# Changing a minibinder for an OTU domain-containing protein

The target is an OTU domain-containing protein from Prymnesiophyceae.

Target sequence: MRSVPASGDCFYDAMHLALPPSGRPDALADAGAMRDTVAESITGEILALMRMYAEAGVEGFEWLTNHRAPTTLEEVRAFARRRGTDTGAGQCLWADEHALQVVASLANVRLLVYDEQAPAPGSRSGRARGEAGGAADARFVSVGDVPSGRVVILHRSRRQHYSPVFLDGKGVLEVSELPPTTRARWPGLGREEAASSAPKGDDDGKKRKRS

Starting binder sequence: MSKREEFRIEKRKLTSLLLDRQYIERQIKKGNTEYYSSSSLRRVERDIRRQRKKVYKIFAEILRAQ

In silico complex, binder last:
């Protein structure tokens, strides 16, 4: 695990450290490029979805409920572009799940997040034992639906600080390189094989760049 | 699976579809139409409509439980 500064840019800095320089598209060249890319991805439809997330209480979207929050699409995009190093951590948008999805998609990886601030499964967390599938441990979250077996592991600590985790000097890992007990902690890593009998040849090539 | 976790899963799928549409639109605008056409766009738009209905249904269920 490598340290990054605790600023509003920490997710983007963590991704910059983890992704090899030769494999980064221009959209992910550095934290500023990543912020610009995330900002451009926010359309009116995406903003409406973010507002719905805020109403549903999804973590990371609380900034939309502040009465001084940006309200127009252009204001939201400008807020997403602001650098923590230029404005201070309280005056820029910290990465939320939308930002994680955008970067993961463009980097062609899944993000495996260990969130140390999520409630640990208690010795008597009966809820965890009863749910299907892995809802048992909220500390382990995966983001991204890229079909490739490439992953980046991120440790999330207090105040949404992200740090990349390296294994044998690599920030981007194959799923097969993970110890089996580690791999089993993230939902879906071990279960997607059954879906390979998908129907109909939908198509082809054109849109599946991301899927 | 809880309704909040179901919501997280389905909203991520919706976000992926919206990003796919943005990518297809950019490729068509650039003239990269070898693999991207109006039928590609219509198909993703249909998938978006279907997925949005799922997400809004789960969202409504979460709000009623508050």
């Amino acid at each position: 695990m490598r340290s990054v500064p605790a600023s509003g840019d920490c997710f983007y800095d963590a991704m910059h450290l983890a992704l090899p320089p030769s494999g980064r598209p221009d959209a992910l060249a550095d934290a500023g490029a990543m912020r610009d890319t995330v900002a451009e991805s926010i359309t009116g439809e995406i903003l409406a979805l973010m507002r719905m997330y805020a109403e549903a209480g999804v973590e990371g979207f609380e900034w939309l409920t502040n009465h001084r929050a940006p309200t127009t699409l252009e204001e939201v995009r400008a807020f997403a572009r602001r650098r923590g190093t230029d404005t201070g951590a309280g005056q820029c948008l910290w990465a939320d799940e939308h930002a994680l999805q955008v970067v993961a998609s463009l980097a062609n990886v899944r993000l495996l997040v260990y969130d140390e601030q999520a409630p640990a499964p208690g010795s008597r967390s009966g809820r965890a034992r009863g749910e299907a599938g892995g809802a048992a441990d909220a500390r382990f979250v995966s983001v991204g639906d890229v079909p490739s077996g490439r992953v980046v592991i991120l440790h999330r600590s207090r105040r949404q600080h992200y740090s990349p985790v390296f294994l044998d000097g690599k920030g981007v890992l194959e799923v097969s390189e993970l110890p089996p007990t580690t791999r089993a902690r993230w939902p879906g890593l071990g279960r997607e094989e059954a879906a390979s009998s998908a129907p109909k040849g939908d198509d082809d090539g054109k849109k599946r760049k991301r899927s | 699976m809880s309704k909040r976790e179901e919501f997280r899963i389905e909203k991520r799928k919706l976000t992926s579809l919206l990003l796919d549409r943005q990518y297809i639109e950019r490729q068509i605008k650039k003239g990269n139409t070898e693999y991207y056409s109006s039928s590609s766009l219509r198909r993703v738009e249909r998938d978006i409509r279907r997925q949005r209905k799922k997400v809004y249904k789960i969202f409504a269920e979460i709000l009623r439980a508050q």

All structures and binding outcomes here are computed predictions, not laboratory measurements.

1. In which direction does F7I push predicted binding? F7 sits in the binder's first helix, with no contacts to assign because the starting design cannot be placed reliably on the target. Result: Downward. The variant's placement is also uncertain, leaving no structural explanation.

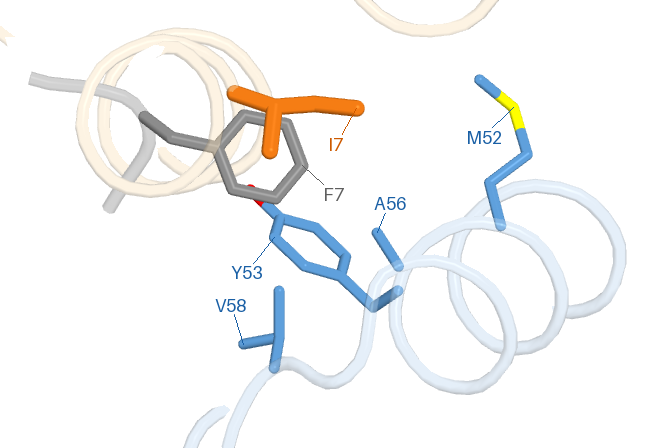
F7I near target M52, Y53, A56 and V58, with the old side chain gray, the new one orange and target residues blue. The close-ups each come from a single predicted structure, whose polar contacts are dashed; some don't hold up in repeat predictions, and the text doesn't count them.

2. Is R52N predicted to gain affinity? Binder R52, in the second helix, has no established partner yet. Result: No, modelled affinity falls. Asparagine gives up length and positive charge, but with the complex still unsettled, neither can be blamed.

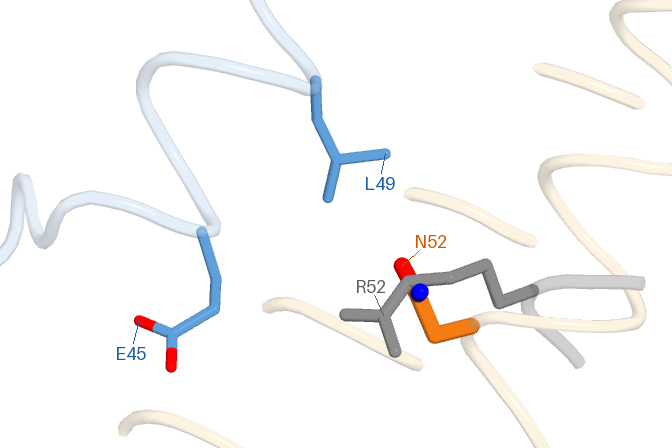
R52N with target E45 and L49.

3. Does Q22P reduce predicted binding? Binder Q22 lies in the first helix, its contacts likewise unknown. Result: Yes, it does. No dependable binding mode emerges. Proline lacks the backbone NH that helices use for hydrogen bonding, which may contribute.

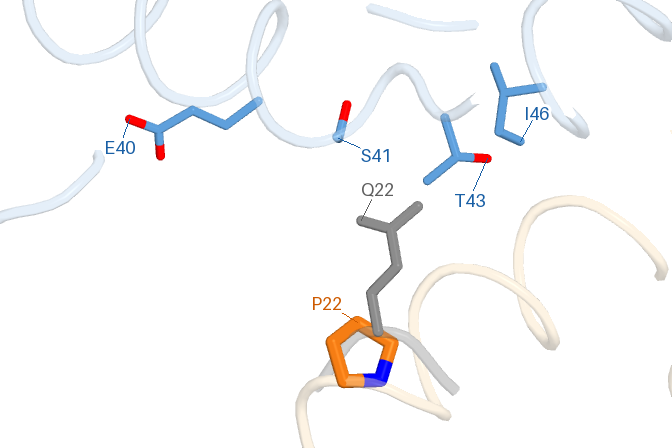
Q22P beside target E40, S41, T43 and I46.

4. Is R52L affinity-enhancing, affinity-reducing or neutral? This change replaces the same unplaced arginine with a hydrophobic residue. Result: Affinity-reducing, by prediction. The complex remains unresolved, though both substitutions here remove a charge that might be useful. The starting design is still the incumbent, the best so far.

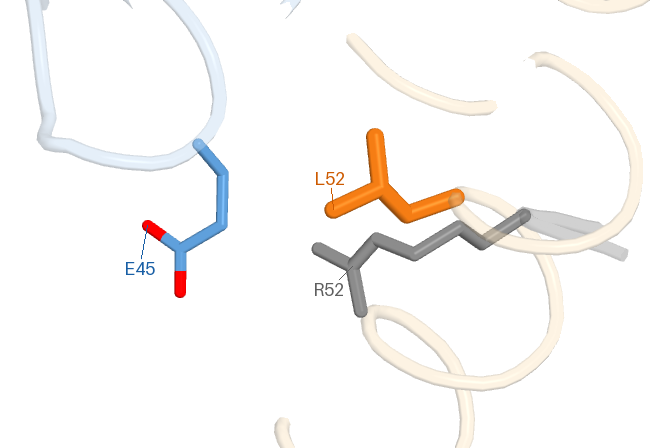
R52L with target E45.

5. Which way does L18F move predicted binding? Binder L18 is in the first helix, with no reliable contacts. Result: Upward, and this variant becomes the incumbent. The binder now has a credible placement, with F18 against target E45, I46 and L49. The broader ring probably covers this largely hydrophobic patch better than leucine.

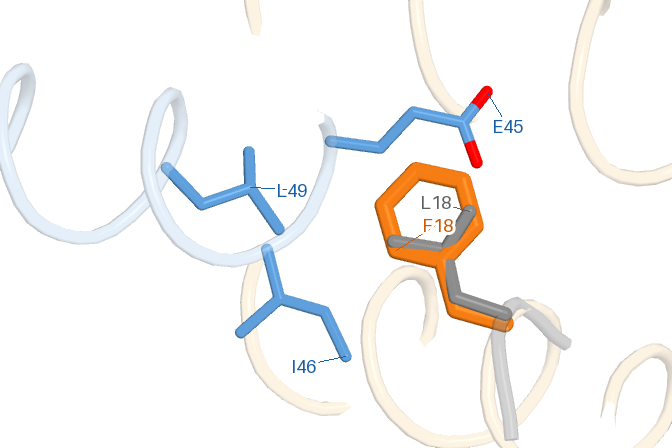
L18F among target E45, I46 and L49.

6. Does L14V bring a gain in predicted affinity? Binder L14, a helical turn from F18, rests on target L49. Result: No, it brings a large loss. The binder no longer docks convincingly. Valine is shorter and less comfortable in a helix, so it may fail to reproduce leucine's fit.

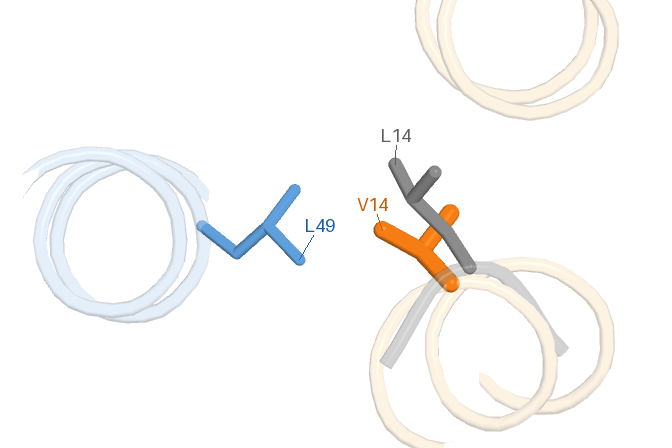
L14V near target L49, with the variant laid onto the earlier design's pose.

7. Does M1L weaken predicted binding? M1, at the binder's nonhelical tip, makes no lasting contact with the target. Result: Yes, it weakens it. The placement becomes uncertain, an effect the contacts do not explain.

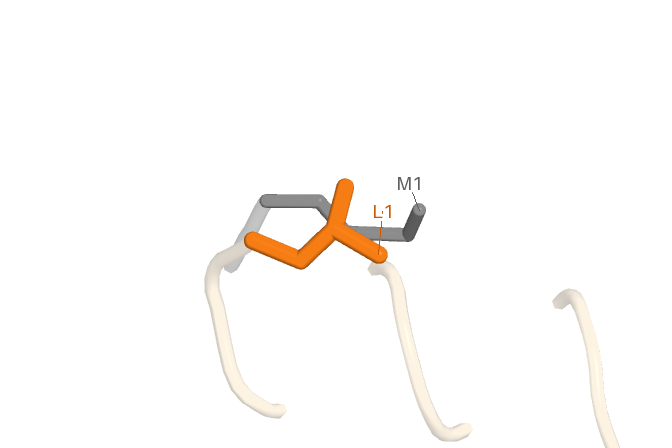
M1L, with no target residue close enough to draw.

8. Does L14Y enhance, reduce or preserve predicted affinity? Tyrosine replaces the binder leucine touching target L49. Result: It reduces it sharply. The defined binding mode disappears. Since both smaller and larger residues fare badly, this site seems to favor leucine's particular shape.

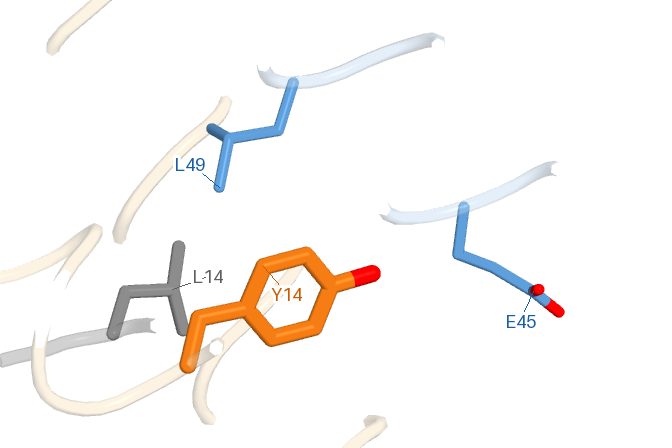
L14Y beside target E45 and L49.

9. In which direction does L63M push modelled binding? Binder L63, late in the second helix, lies against target E55. Result: Upward, so L63M joins L18F in the incumbent. M63 keeps that contact, while binder R8 gains target V58 and binder F59 loses target A56. Flexible methionine may let the helices settle better, though the contacts give no clear cause.

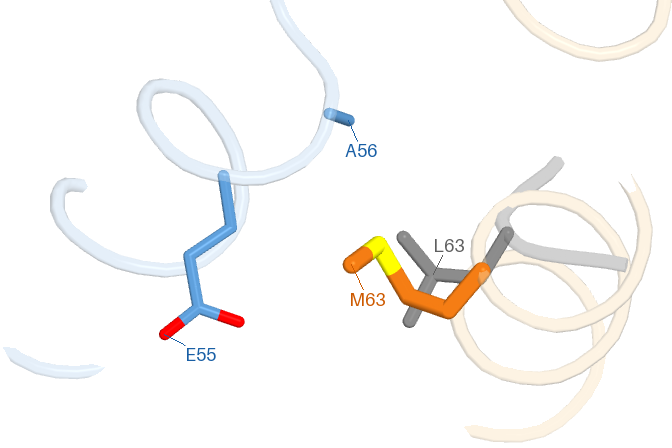
L63M with target E55 and A56.

10. Is F7Q a gain-of-affinity change in the prediction? In the incumbent, binder F7 nestles among target M52, Y53 and A56. Result: No, computed affinity drops steeply. The variant has no trustworthy placement. Together with the earlier isoleucine, this suggests the patch favors a broad aromatic ring over polar or smaller aliphatic groups.

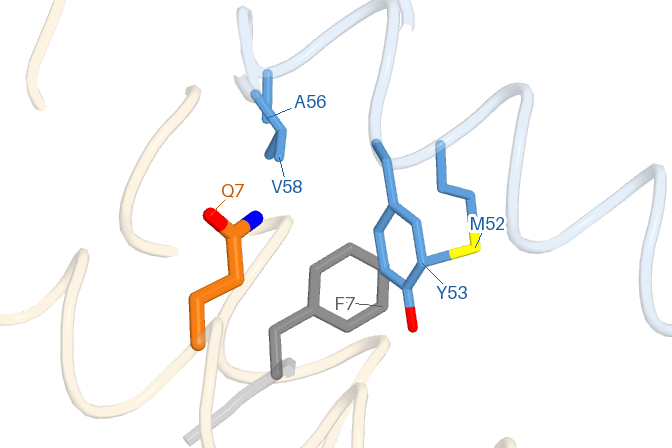
F7Q among target M52, Y53, A56 and V58.

11. Does F59M reduce predicted binding? Binder F59, in the second helix, contacts target M52 and E55. Result: Yes, it reduces it. The binder shifts, and M59 meets target M52, Y53 and A56. Binder F7 gains target V58, binder K11 pairs with target E97, and binder Y56 reaches target L49. However, F7 leaves target M52 and A56, and binder R4 loses its hydrogen bond to the A56 backbone. The rigid ring at 59 may help hold that arrangement together.

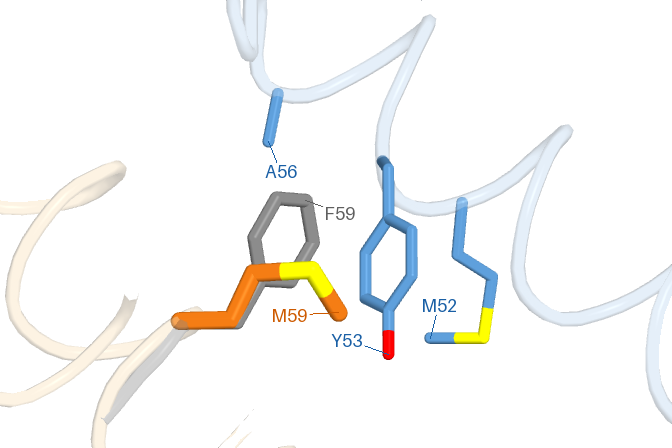
F59M with target M52, Y53 and A56, the old binder laid onto the new pose.

12. Is R8L affinity-enhancing, affinity-reducing or neutral? Binder R8, in the first helix, touches target Y53 and V58, and its backbone hydrogen-bonds to Y53. Result: Affinity-reducing, as modelled. The binder moves, leaving L8 touching only Y53, without the hydrogen bond. Arginine's reach or charge probably suits this spot better.

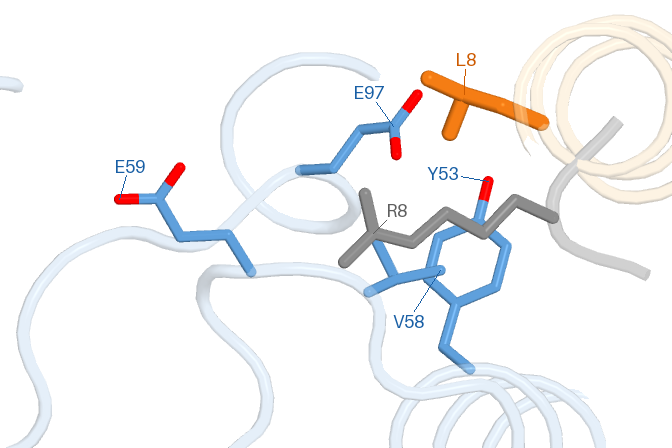
R8L near target Y53, V58, E59 and E97.

13. Where does S16N take predicted binding? Binder S16, in the first helix, only grazes target Q101 and D145. Result: Downward. N16 hydrogen-bonds to Q101 and binder F59 regains target A56, so the contacts do not account for the decline. Asparagine's modest helix-forming tendency is one possible cost.

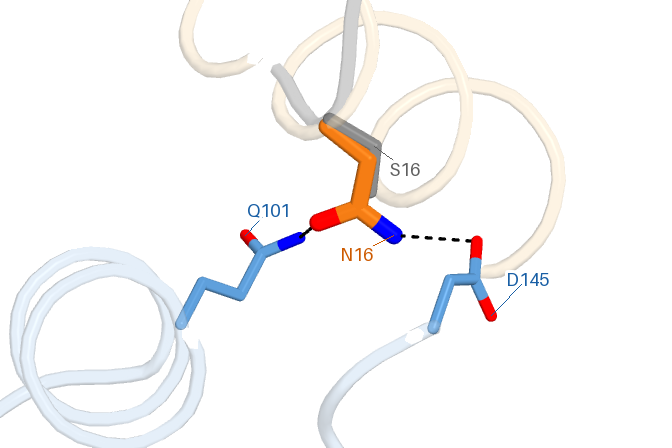
S16N beside target Q101 and D145.

14. Is R52A expected to gain affinity? In the incumbent, binder R52 forms a salt bridge with target E45. Result: No, predicted affinity falls heavily. The docking becomes unreliable. Alanine, like asparagine and leucine before it, cannot supply a positive charge, suggesting that this pairing helps position the binder.

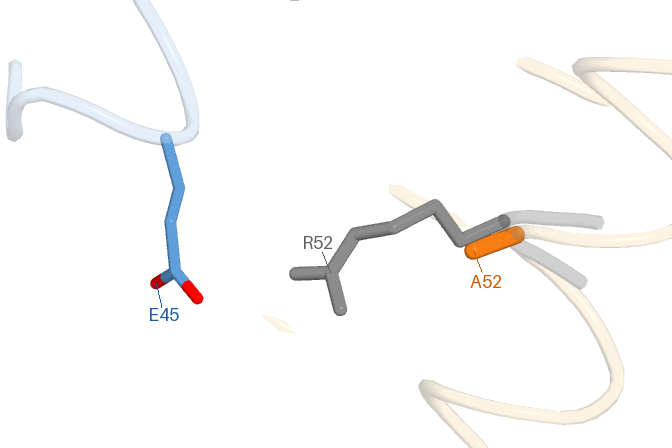
R52A with target E45.

15. Does Q22Y reduce modelled binding? Binder Q22 now hydrogen-bonds to the backbone of target S41. Result: Yes, severely. No convincing complex remains. Neither tyrosine nor the earlier proline offers glutamine's flexible amide, which may be what this backbone site needs.

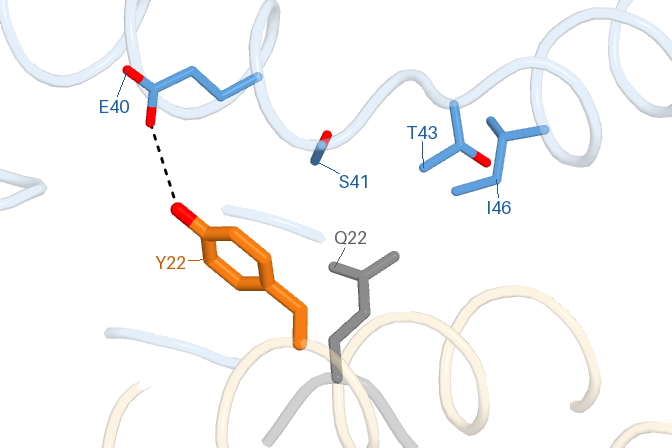
Q22Y near target E40, S41, T43 and I46.

16. Does F59R enhance, reduce or preserve predicted affinity? Arginine replaces the binder ring lying against target M52 and E55. Result: It greatly reduces it. The binder loses its clear placement. Although E55 is acidic, nonpolar contact here appears to matter more than an opposite charge.

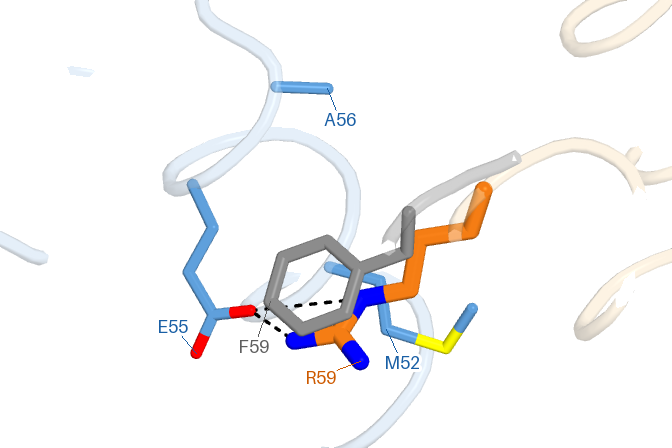
F59R with target M52, E55 and A56.

17. In which direction does F59Q push predicted binding? The same contacts with target M52 and E55 are at stake, now with a neutral polar replacement. Result: Far downward. The placement is again uncertain. Methionine costs less than arginine or glutamine, suggesting that the site needs hydrophobicity and prefers a ring.

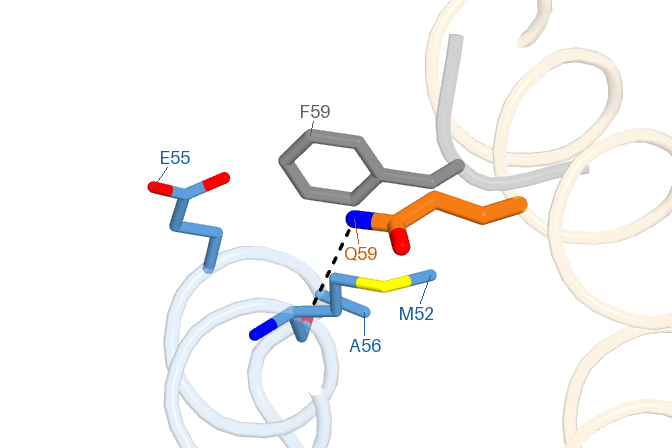
F59Q beside target M52, E55 and A56.

18. Is K11A predicted to gain affinity? Binder K11, in the first helix, lies against target L49 and Y53. Result: Yes, computed affinity improves greatly, making this the incumbent. A11 touches only Y53. Binder R4 gains target G57, binder F7 gains target V58, and binder R8 forms a salt bridge with target E97. Meanwhile, R8 loses its contact and hydrogen bond with Y53, and binder F18 leaves L49. Small, helix-friendly alanine probably relieves crowding and removes a charge from hydrophobic surroundings.

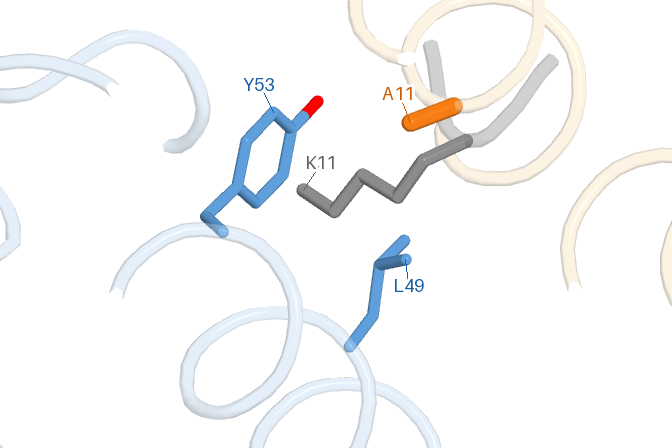
K11A with target L49 and Y53.

The best design overall carries K11A, L18F and L63M. It has a confidently modelled interface and is predicted to bind far better than the start.

Final binder sequence: MSKREEFRIEARKLTSLFLDRQYIERQIKKGNTEYYSSSSLRRVERDIRRQRKKVYKIFAEIMRAQ

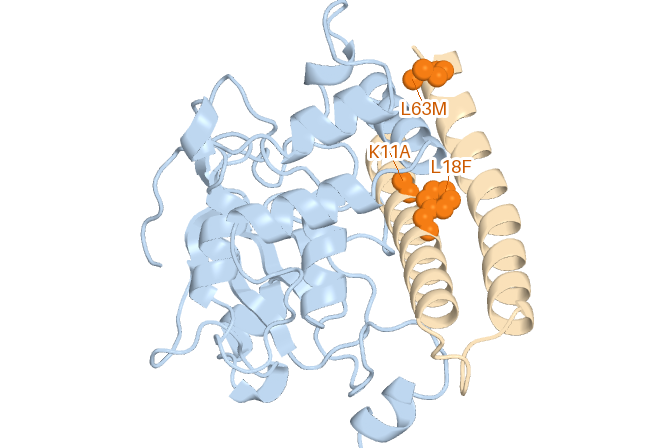
The final complex, with the target pale blue, the binder pale orange and the changed side chains as orange spheres.

For this target, the predictions favor hydrophobic coverage of the helical surface running from E45 to A56, along with nearby V58. On the binder, that means phenylalanines at 7, 18 and 59, leucine at 14 and a small alanine at 11. Methionine is preferred to leucine at 63, against target E55.

Around that core, the predictions favor arginines at binder 52 and 8, paired with target E45 and E97, and glutamine at 22 for the target S41 backbone. Other modelled contacts go untested: binder R12 and R21 form salt bridges with target E97 and E45, binder T15 and L19 meet target Q101, and binder residues including Y23, Y35, Y36 and R43 engage the target stretch from P199 to D203.

The changes to avoid, on these predictions, are replacing the rings at binder 7 or 59, especially with polar groups, resizing L14, restoring lysine at 11, and giving up R8, Q22 or R52. An added hydrogen bond alone, as with S16N, is no assurance of better predicted binding.